User: A phenylalanine sits on a strand beside a helix in my target, an HNH endonuclease from an unclassified Mesorhizobium. My binder is a nanobody, numbered sequentially rather than by an antibody scheme.

Target: MPDTEGKMSPEEQKKAIDWLNRKAPNMVCPACKHSSFAIVEHILTPQIHYGGSIIMGGPNYPQFMVVCNNCSHMLTFSAIASGVIPKDPSDGK

Starting binder: DVQLQESGGGLVQAGGSLRLSCAASGSTFYIYSMGWWRQAPGKEREFVARIYFLGNTDLADSVKGRFTISIDSAENTLALQMNRLKPEDTAVYYCFAESSRKYWGQGTQVTVSS

Modelled complex:
């Protein structure tokens, strides 16, 4: 689990890198075609659109992000579906 | 695989400054952090500085206030600005990158004369 600042642990960082190396071993930036990426240390959660409202504490879709080192294009991946973080811990009681 | 190339080492008088650079290259790769370690003759490697993507840094106590680590976004290179250099800073400086494993450069010599 990320810490209280949303930072990935060393284990989570390794999971993200290993997953990327398995699933995207030959990825190039879709904008500039360079192949070097930095991994952002935080897990990101976009807000769900509720017809013009924001509801805090609802469902979320945690993501990890890589950034092209040449042009700063940002790519995100599901943190749960990739296995970087577990499904909601309360679901695994 | 990640390949790291350092530059900027050399000879400088005590109190002077140097700026080291490190470029990362290779086929598709993903980096969590980058930084610097150093090794003086007869000593083990010691940590100097590390930087993460959003600019958080770790610095060894012996270099705080004198060294600054940064990413040069224009050149896409890691930089170590070394100010108020002391003879004790004389070492081979190694760039590293944290990825699926740690990758190391070949090192660059920094020599600080009194």
């Amino acid at each position: 689990m990320p810490d209280t600042e949303g930072k990935m642990s060393p284990e989570e960082q390794k999971k993200a890198i290993d997953w990327l190396n398995r699933k995207a071993p030959n990825m190039v930036c879709p904008a500039c075609k360079h192949s070097s990426f930095a991994i952002v240390e935080h897990i990101l959660t976009p807000q769900i659109h509720y017809g013009g409202s924001i509801i805090m504490g609802g469902p979320n879709y945690p993501q990890f992000m890589v950034v092209c080192n040449n042009c700063s294009h940002m790519l995100t991946f599901s943190a749960i579906a990739s296995g970087v973080i577990p499904k909601d811990p309360s679901d695994g009681k | 695989d990640v390949q790291l190339q350092e530059s900027g080492g050399g000879l400088v008088q005590a109190g002077g400054s140097l700026r080291l650079s490190c470029a990362a290259s290779g086929s598709t790769f993903y980096i969590y952090s980058m930084g610097w370690w150093r090794q003086a003759p007869g000593k083990e490697r010691e940590f100097v500085a590390r930087i993460y993507f959003l600019g958080n840094t770790d610095l060894a106590d012996s270099v705080k206030g004198r060294f600054t680590i940064s990413i040069d976004s224009a050149e896409n290179t890691l930089a170590l600005q070394m100010n108020r250099l002391k003879p004790e800073d004389t070492a081979v400086y190694y760039c590293f990158a944290e990825s699926s494993r740690k990758y190391w450069g070949q090192g660059t010599q920094v020599t600080v004369s009194s």

How do they meet?

Expert: That residue is the target's Phe37. The binder's CDR1 pairs with its strand through the backbones of Phe29 and Ile31, while CDR2 rests against target Val40. All structures and binding outcomes here are computational estimates, and none has been measured.

User: What are binder mutations serine 27 to phenylalanine, tyrosine 32 to histidine and phenylalanine 53 to tryptophan likely to do to binding?

Expert: Likely diminish it. Originally, Tyr32 lies against target Gln13 and Ile17, and Phe53 against target Ala38, Val40 and Val67. The variant has no reliable pose, so the cause is unclear.

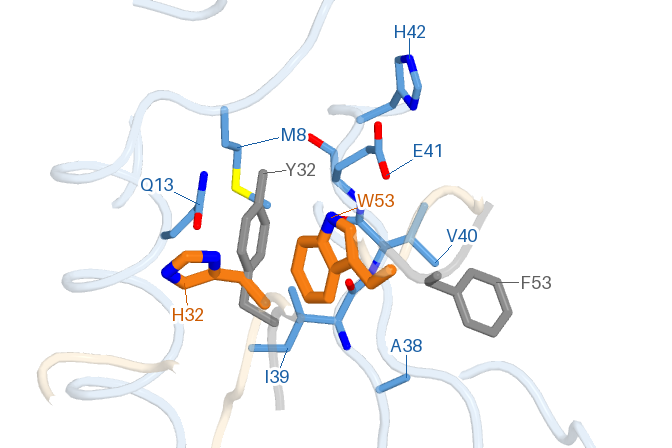
Phenylalanine 53 to tryptophan and tyrosine 32 to histidine, overlaid on the earlier pose near target Gln13 and Val40, with old side chains gray, new ones orange and target residues blue. In every panel, a dashed line is a polar contact in that particular model; some don't hold up in repeat predictions, and the text doesn't count them.

User: Would tyrosine 32 to isoleucine with lysine 102 to aspartate strengthen the grip?

Expert: Yes, predicted binding strengthens, making this the best design so far. Ile32 keeps target Gln13 and Ile17 and adds Lys14 and Ile39, while position 102 still makes no steady contact. Better hydrophobic packing is plausible, but neither mutation is isolated.

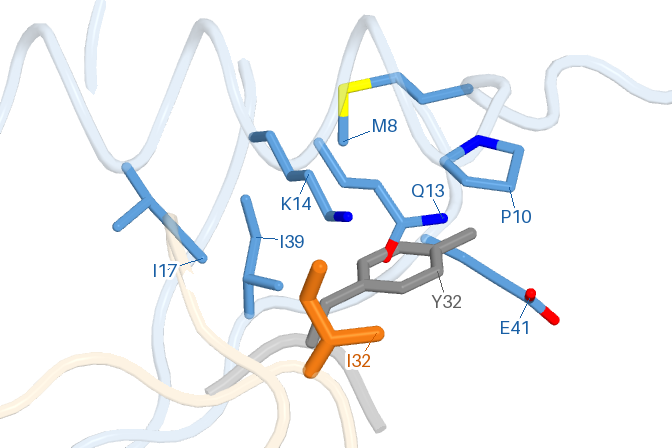
Tyrosine 32 to isoleucine near target Gln13, Lys14, Ile17 and Ile39.

User: Quick question: from there, does isoleucine 32 to threonine make it bind better?

Expert: No, it is predicted to bind far worse. No dependable pose remains, suggesting that threonine is too small and polar for the patch around target Ile17 and Ile39.

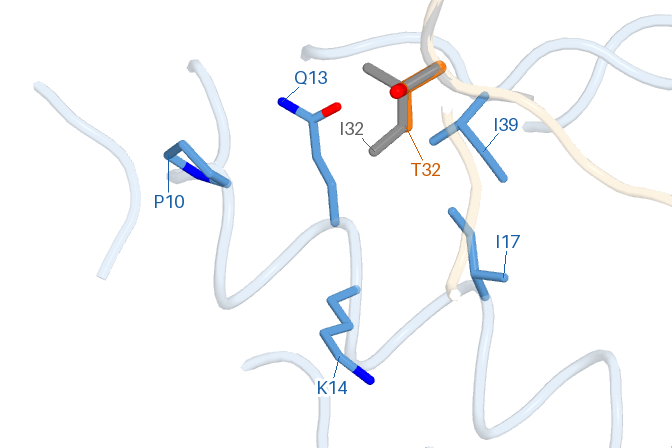
Isoleucine 32 to threonine near target Ile17 and Ile39.

User: What are threonine 28 to leucine and serine 100 to threonine likely to do?

Expert: Likely diminish binding. Leucine cannot make Thr28's side-chain hydrogen bond to the backbone of target Met27, but the pose is uncertain and either mutation could be responsible.

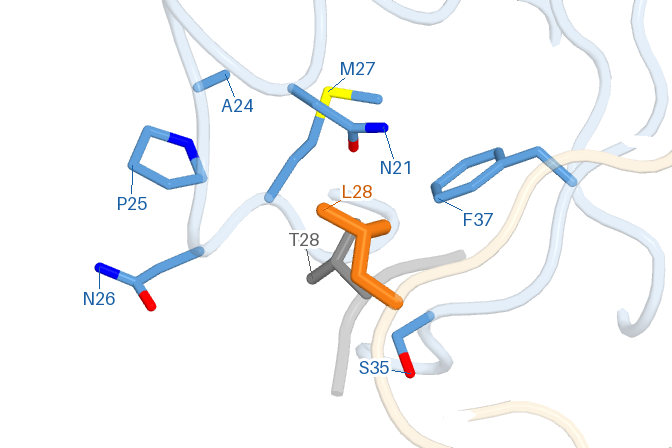
Threonine 28 to leucine near target Pro25, Asn26 and Met27.

User: Would phenylalanine 53 to tyrosine tighten the grip?

Expert: No, predicted binding stays roughly where it was, so Phe53 stays. Both rings cover target Ala38, Val40 and Val67, and the hydroxyl appears to add little.

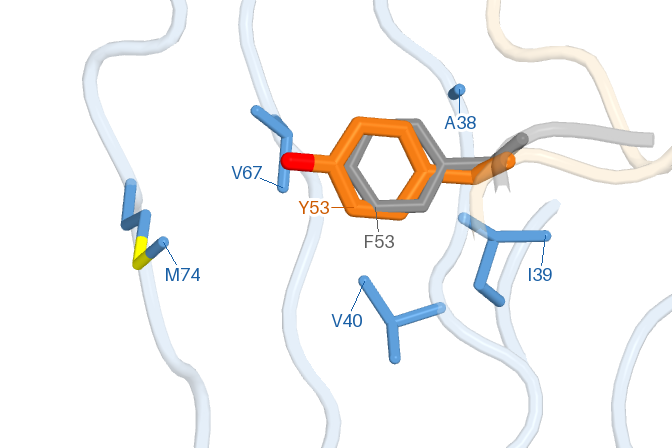
Phenylalanine 53 to tyrosine near target Ala38, Val40 and Val67.

User: Do serine 27 to proline, threonine 28 to leucine and serine 99 to aspartate improve binding?

Expert: No, computed binding is far worse. The Thr28 hydroxyl is lost again and proline may distort CDR1, though without a trustworthy pose these are guesses.

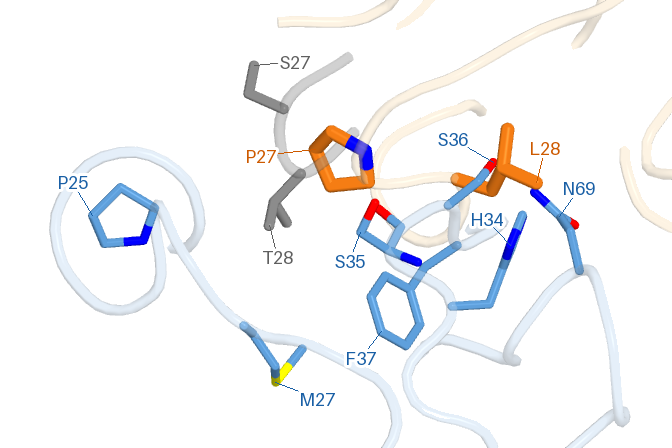
Threonine 28 to leucine and serine 27 to proline, overlaid on the earlier pose near target Met27 and Ser35.

User: What's arginine 101 to proline likely to do?

Expert: Likely enhance binding, and this becomes the best design so far. Neither residue steadily touches the target, but binder Ser100 now settles against target Lys14 and Ile17, and binder Phe29 against target Ser36. Proline may hold CDR3 in a useful shape.

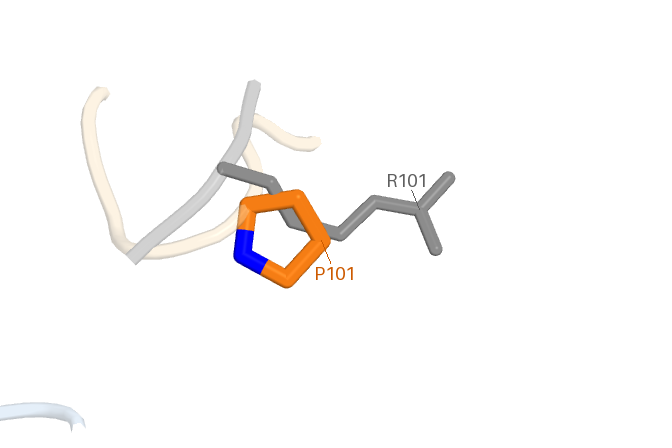
Arginine 101 to proline, with no target residue close enough to draw.

User: Would tyrosine 30 to asparagine strengthen binding?

Expert: No, it greatly weakens the predicted grip. Tyr30 nestles among target Ile17, Leu20, Met27 and Phe37 and hydrogen bonds to the Ala24 backbone. The variant cannot be placed reliably, perhaps because small, polar asparagine leaves that hydrophobic pocket unfilled.

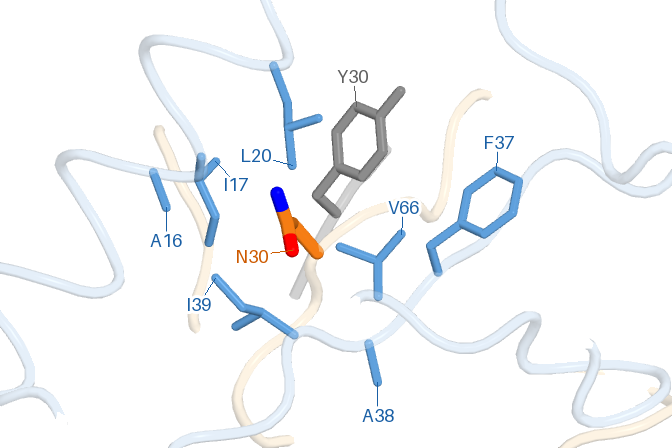
Tyrosine 30 to asparagine, overlaid on the earlier pose near target Ile17, Leu20 and Phe37.

User: Does aspartate 58 to glutamate make it bind better?

Expert: No, modelled binding stays about the same, and Asp58 remains. Neither side chain makes lasting contact with the target.

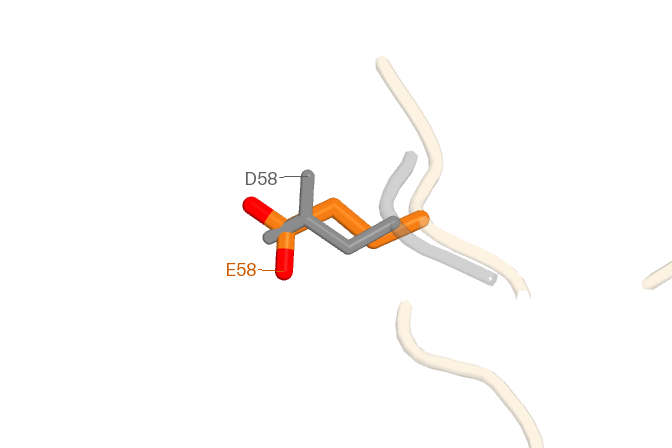
Aspartate 58 to glutamate, with no target residue close enough to draw.

User: What are tyrosine 30 to aspartate and serine 100 to arginine likely to do?

Expert: Likely diminish binding sharply. No convincing pose emerges. Aspartate would bury a charge in the pocket, and arginine may crowd the spot where Ser100 hydrogen bonds to target Asp18.

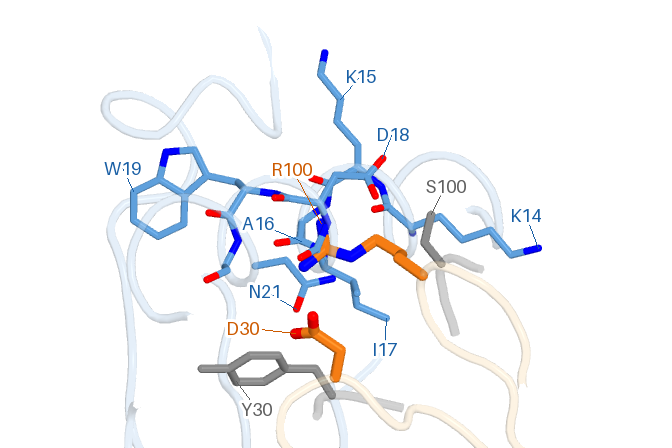
Tyrosine 30 to aspartate and serine 100 to arginine, overlaid on the earlier pose near target Ile17, Asp18 and Leu20.

User: Would threonine 28 to aspartate strengthen the grip?

Expert: No, the predicted grip is much weaker. Asp28 hydrogen bonds to target Ser35, giving up the bond to Met27 and the packing against Pro25, Asn26 and Phe37. Binder Tyr30 also loses its bond to target Ala24. The new polar contacts apparently cannot compensate.

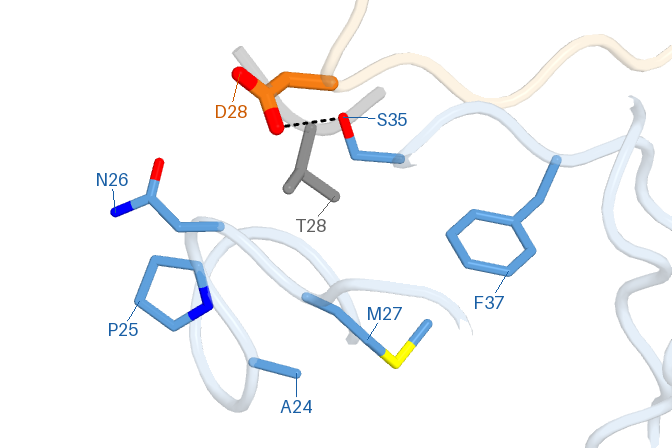
Threonine 28 to aspartate near target Pro25, Met27 and Ser35.

User: Do tyrosine 30 to leucine and glutamate 98 to asparagine improve binding?

Expert: No, this design is expected to bind worse. Leu30 stays in the pocket and reaches target Val66, but loses Met27 and the Ala24 bond. Binder Thr28 also slips off target Pro25 and Asn26. Position 98 only grazes target Lys14 either way, though it may contribute.

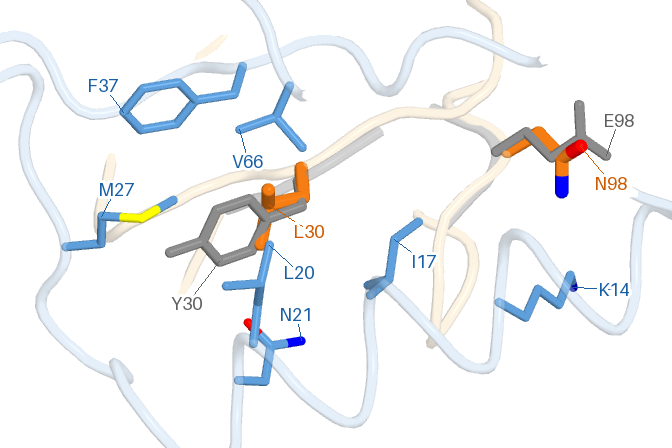
Tyrosine 30 to leucine and glutamate 98 to asparagine near target Lys14, Leu20 and Phe37.

User: What are glycine 26 to isoleucine, isoleucine 31 to threonine and aspartate 58 to glutamate likely to do?

Expert: Likely diminish binding greatly. Thr31 keeps the strand pairing but loses packing against target Ala38, and binder Asn76 loses its hydrogen bond to target Asn70. These modest changes hardly explain so large a drop.

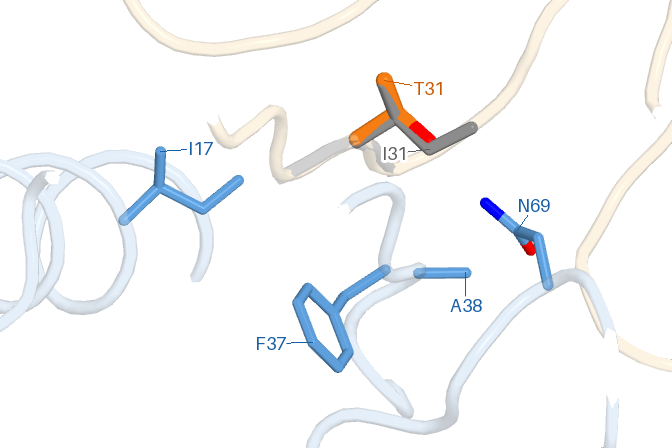
Isoleucine 31 to threonine near target Phe37 and Ala38.

User: Would phenylalanine 29 to tyrosine strengthen binding?

Expert: No, predicted binding holds roughly level, so Phe29 stays. Tyrosine adds a hydrogen bond to target Ser36, but the unchanged backbone pairing with Ser35 and Phe37 probably matters more.

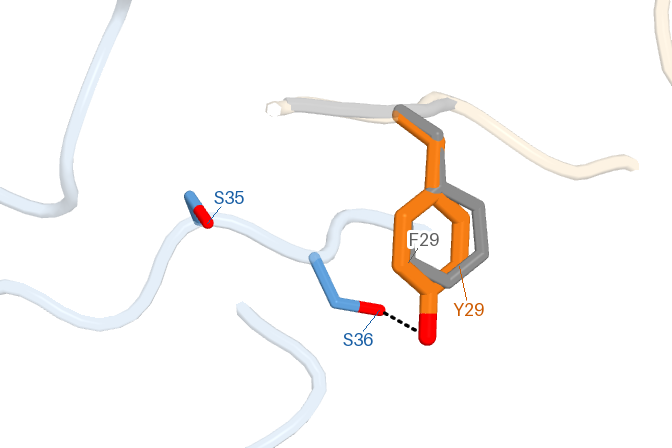
Phenylalanine 29 to tyrosine near target Ser35 and Ser36.

User: Does tyrosine 30 to tryptophan make it bind better?

Expert: No, it is predicted to bind worse. Trp30 keeps the pocket packing and adds target Val66, but trades the Ala24 hydrogen bond for one to Asn21. Binder Thr28 and Ile31 lose some packing, so the larger ring may displace the loop.

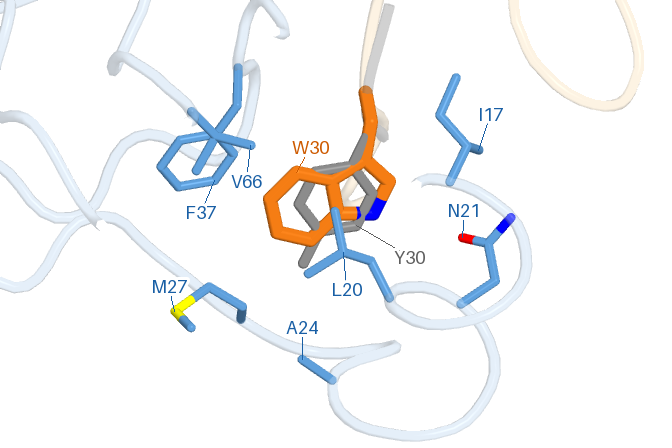
Tyrosine 30 to tryptophan near target Asn21, Phe37 and Val66.

User: What are phenylalanine 29 to tyrosine, tyrosine 30 to phenylalanine and isoleucine 31 to leucine likely to do?

Expert: Likely nothing, and they are not kept. The strand pairing survives, and Phe30 fills the pocket without bonding to target Ala24, suggesting that the ring matters more than the hydroxyl.

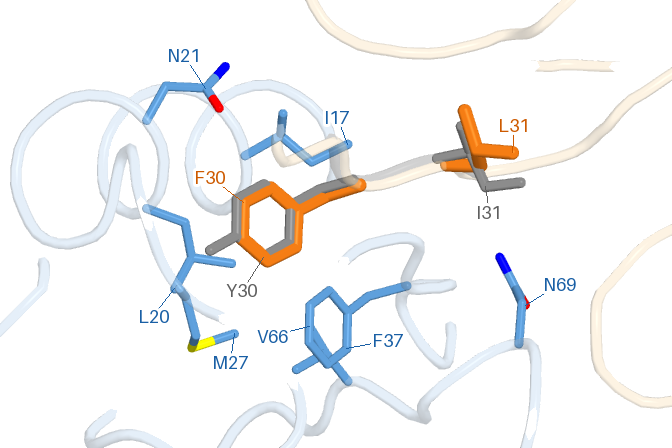
Tyrosine 30 to phenylalanine and isoleucine 31 to leucine near target Leu20, Met27 and Phe37.

User: Would phenylalanine 29 to leucine, phenylalanine 53 to serine and serine 100 to isoleucine tighten the grip?

Expert: No, the modelled grip weakens. Leu29 loses target Ser36, and Ser53 trades packing against target Ala38, Val40 and Val67 for a bond to the Ile39 backbone. Ile100 loses the hydrogen bond to target Asp18, though its backbone bonds to Asn21. Any of these could contribute.

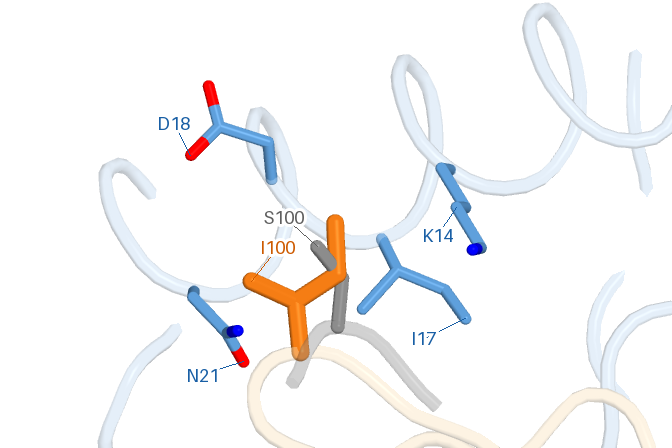
Serine 100 to isoleucine near target Lys14, Asp18 and Asn21.

User: Does tyrosine 30 to methionine improve binding?

Expert: No, computed binding falls. Met30 touches target Ile17, Leu20 and Phe37 but misses Met27 and Ala24, while binder Thr28 loses target Pro25 and Asn26. A flexible chain seems to brace the loop less well than tyrosine's ring.

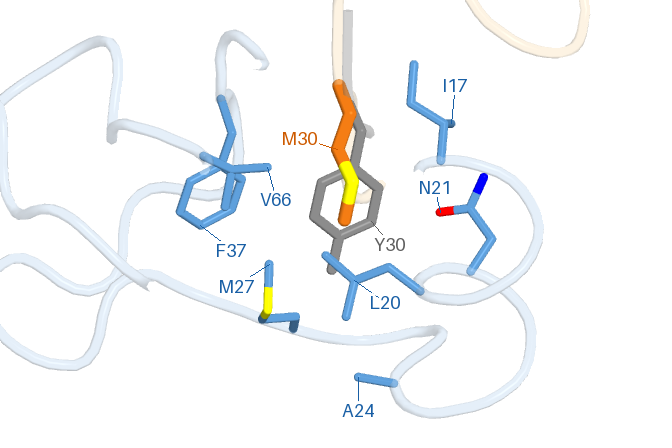
Tyrosine 30 to methionine near target Leu20, Met27 and Phe37.

User: What are glycine 26 to isoleucine, isoleucine 31 to threonine and glycine 55 to aspartate likely to do?

Expert: Likely enhance binding greatly, and all are kept. Ile26 makes no steady contact, Thr31 keeps the strand pairing, and Asp55 only brushes target Asn69. Binder Phe53 shifts from target Ala38 to Glu41, binder Leu54 gains target Val67, and binder Ser27 bonds to target Ser35. The same mutations at 26 and 31 fare badly alongside Glu58, so Asp55 may be reshaping CDR2, although it is never tried alone.

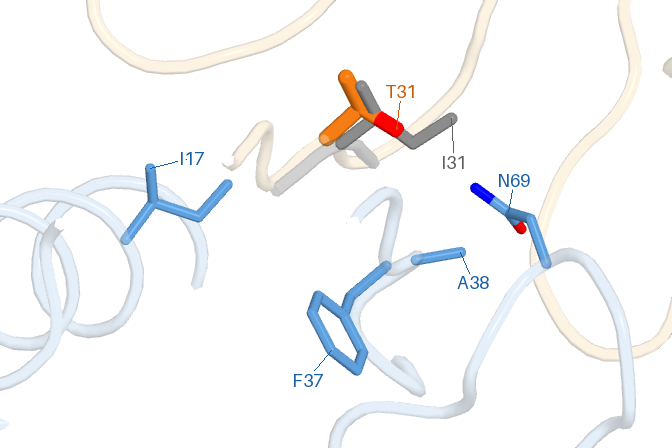
Isoleucine 31 to threonine near target Phe37, Ala38 and Asn69.

User: Which design is best overall, and what does this target want?

Expert: That last design, which is predicted to bind far better than the start. It carries Ile26, Thr31, Ile32, Asp55, Pro101 and Asp102.

Final binder: DVQLQESGGGLVQAGGSLRLSCAASISTFYTISMGWWRQAPGKEREFVARIYFLDNTDLADSVKGRFTISIDSAENTLALQMNRLKPEDTAVYYCFAESSPDYWGQGTQVTVSS

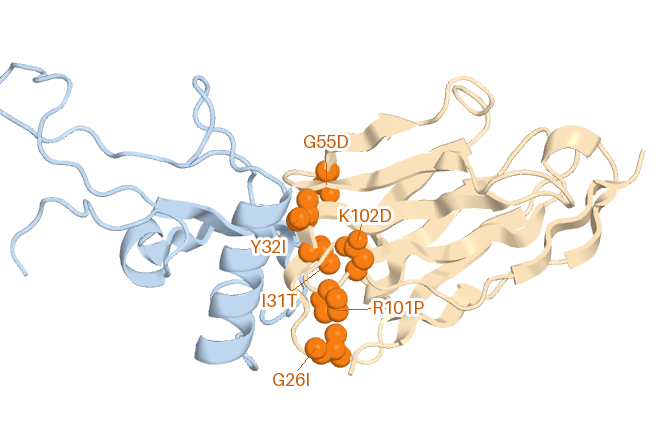
The final complex, with the target pale blue, the binder pale orange and side chains that differ from the start as orange spheres.

The predictions favor a CDR1 whose backbone at 29 and 31 pairs with target Ser35, Phe37 and Ile39. Around that pairing, they favor threonine at 28 to bond to target Met27, a tyrosine or phenylalanine ring at 30 for the pocket beside target Phe37, and hydrophobic isoleucine at 32.

Support comes from an aromatic residue at binder position 53 over target Val40, with Leu54 and Asp55 beside it. In CDR3, Ser100 bonds to target Asp18, Pro101 may steady the loop, and Asp102 forms a salt bridge with target Lys14 in the final model.

The predictions disfavor small polar, aliphatic or oversized side chains at 30, threonine at 32, and aspartate or probably leucine at 28.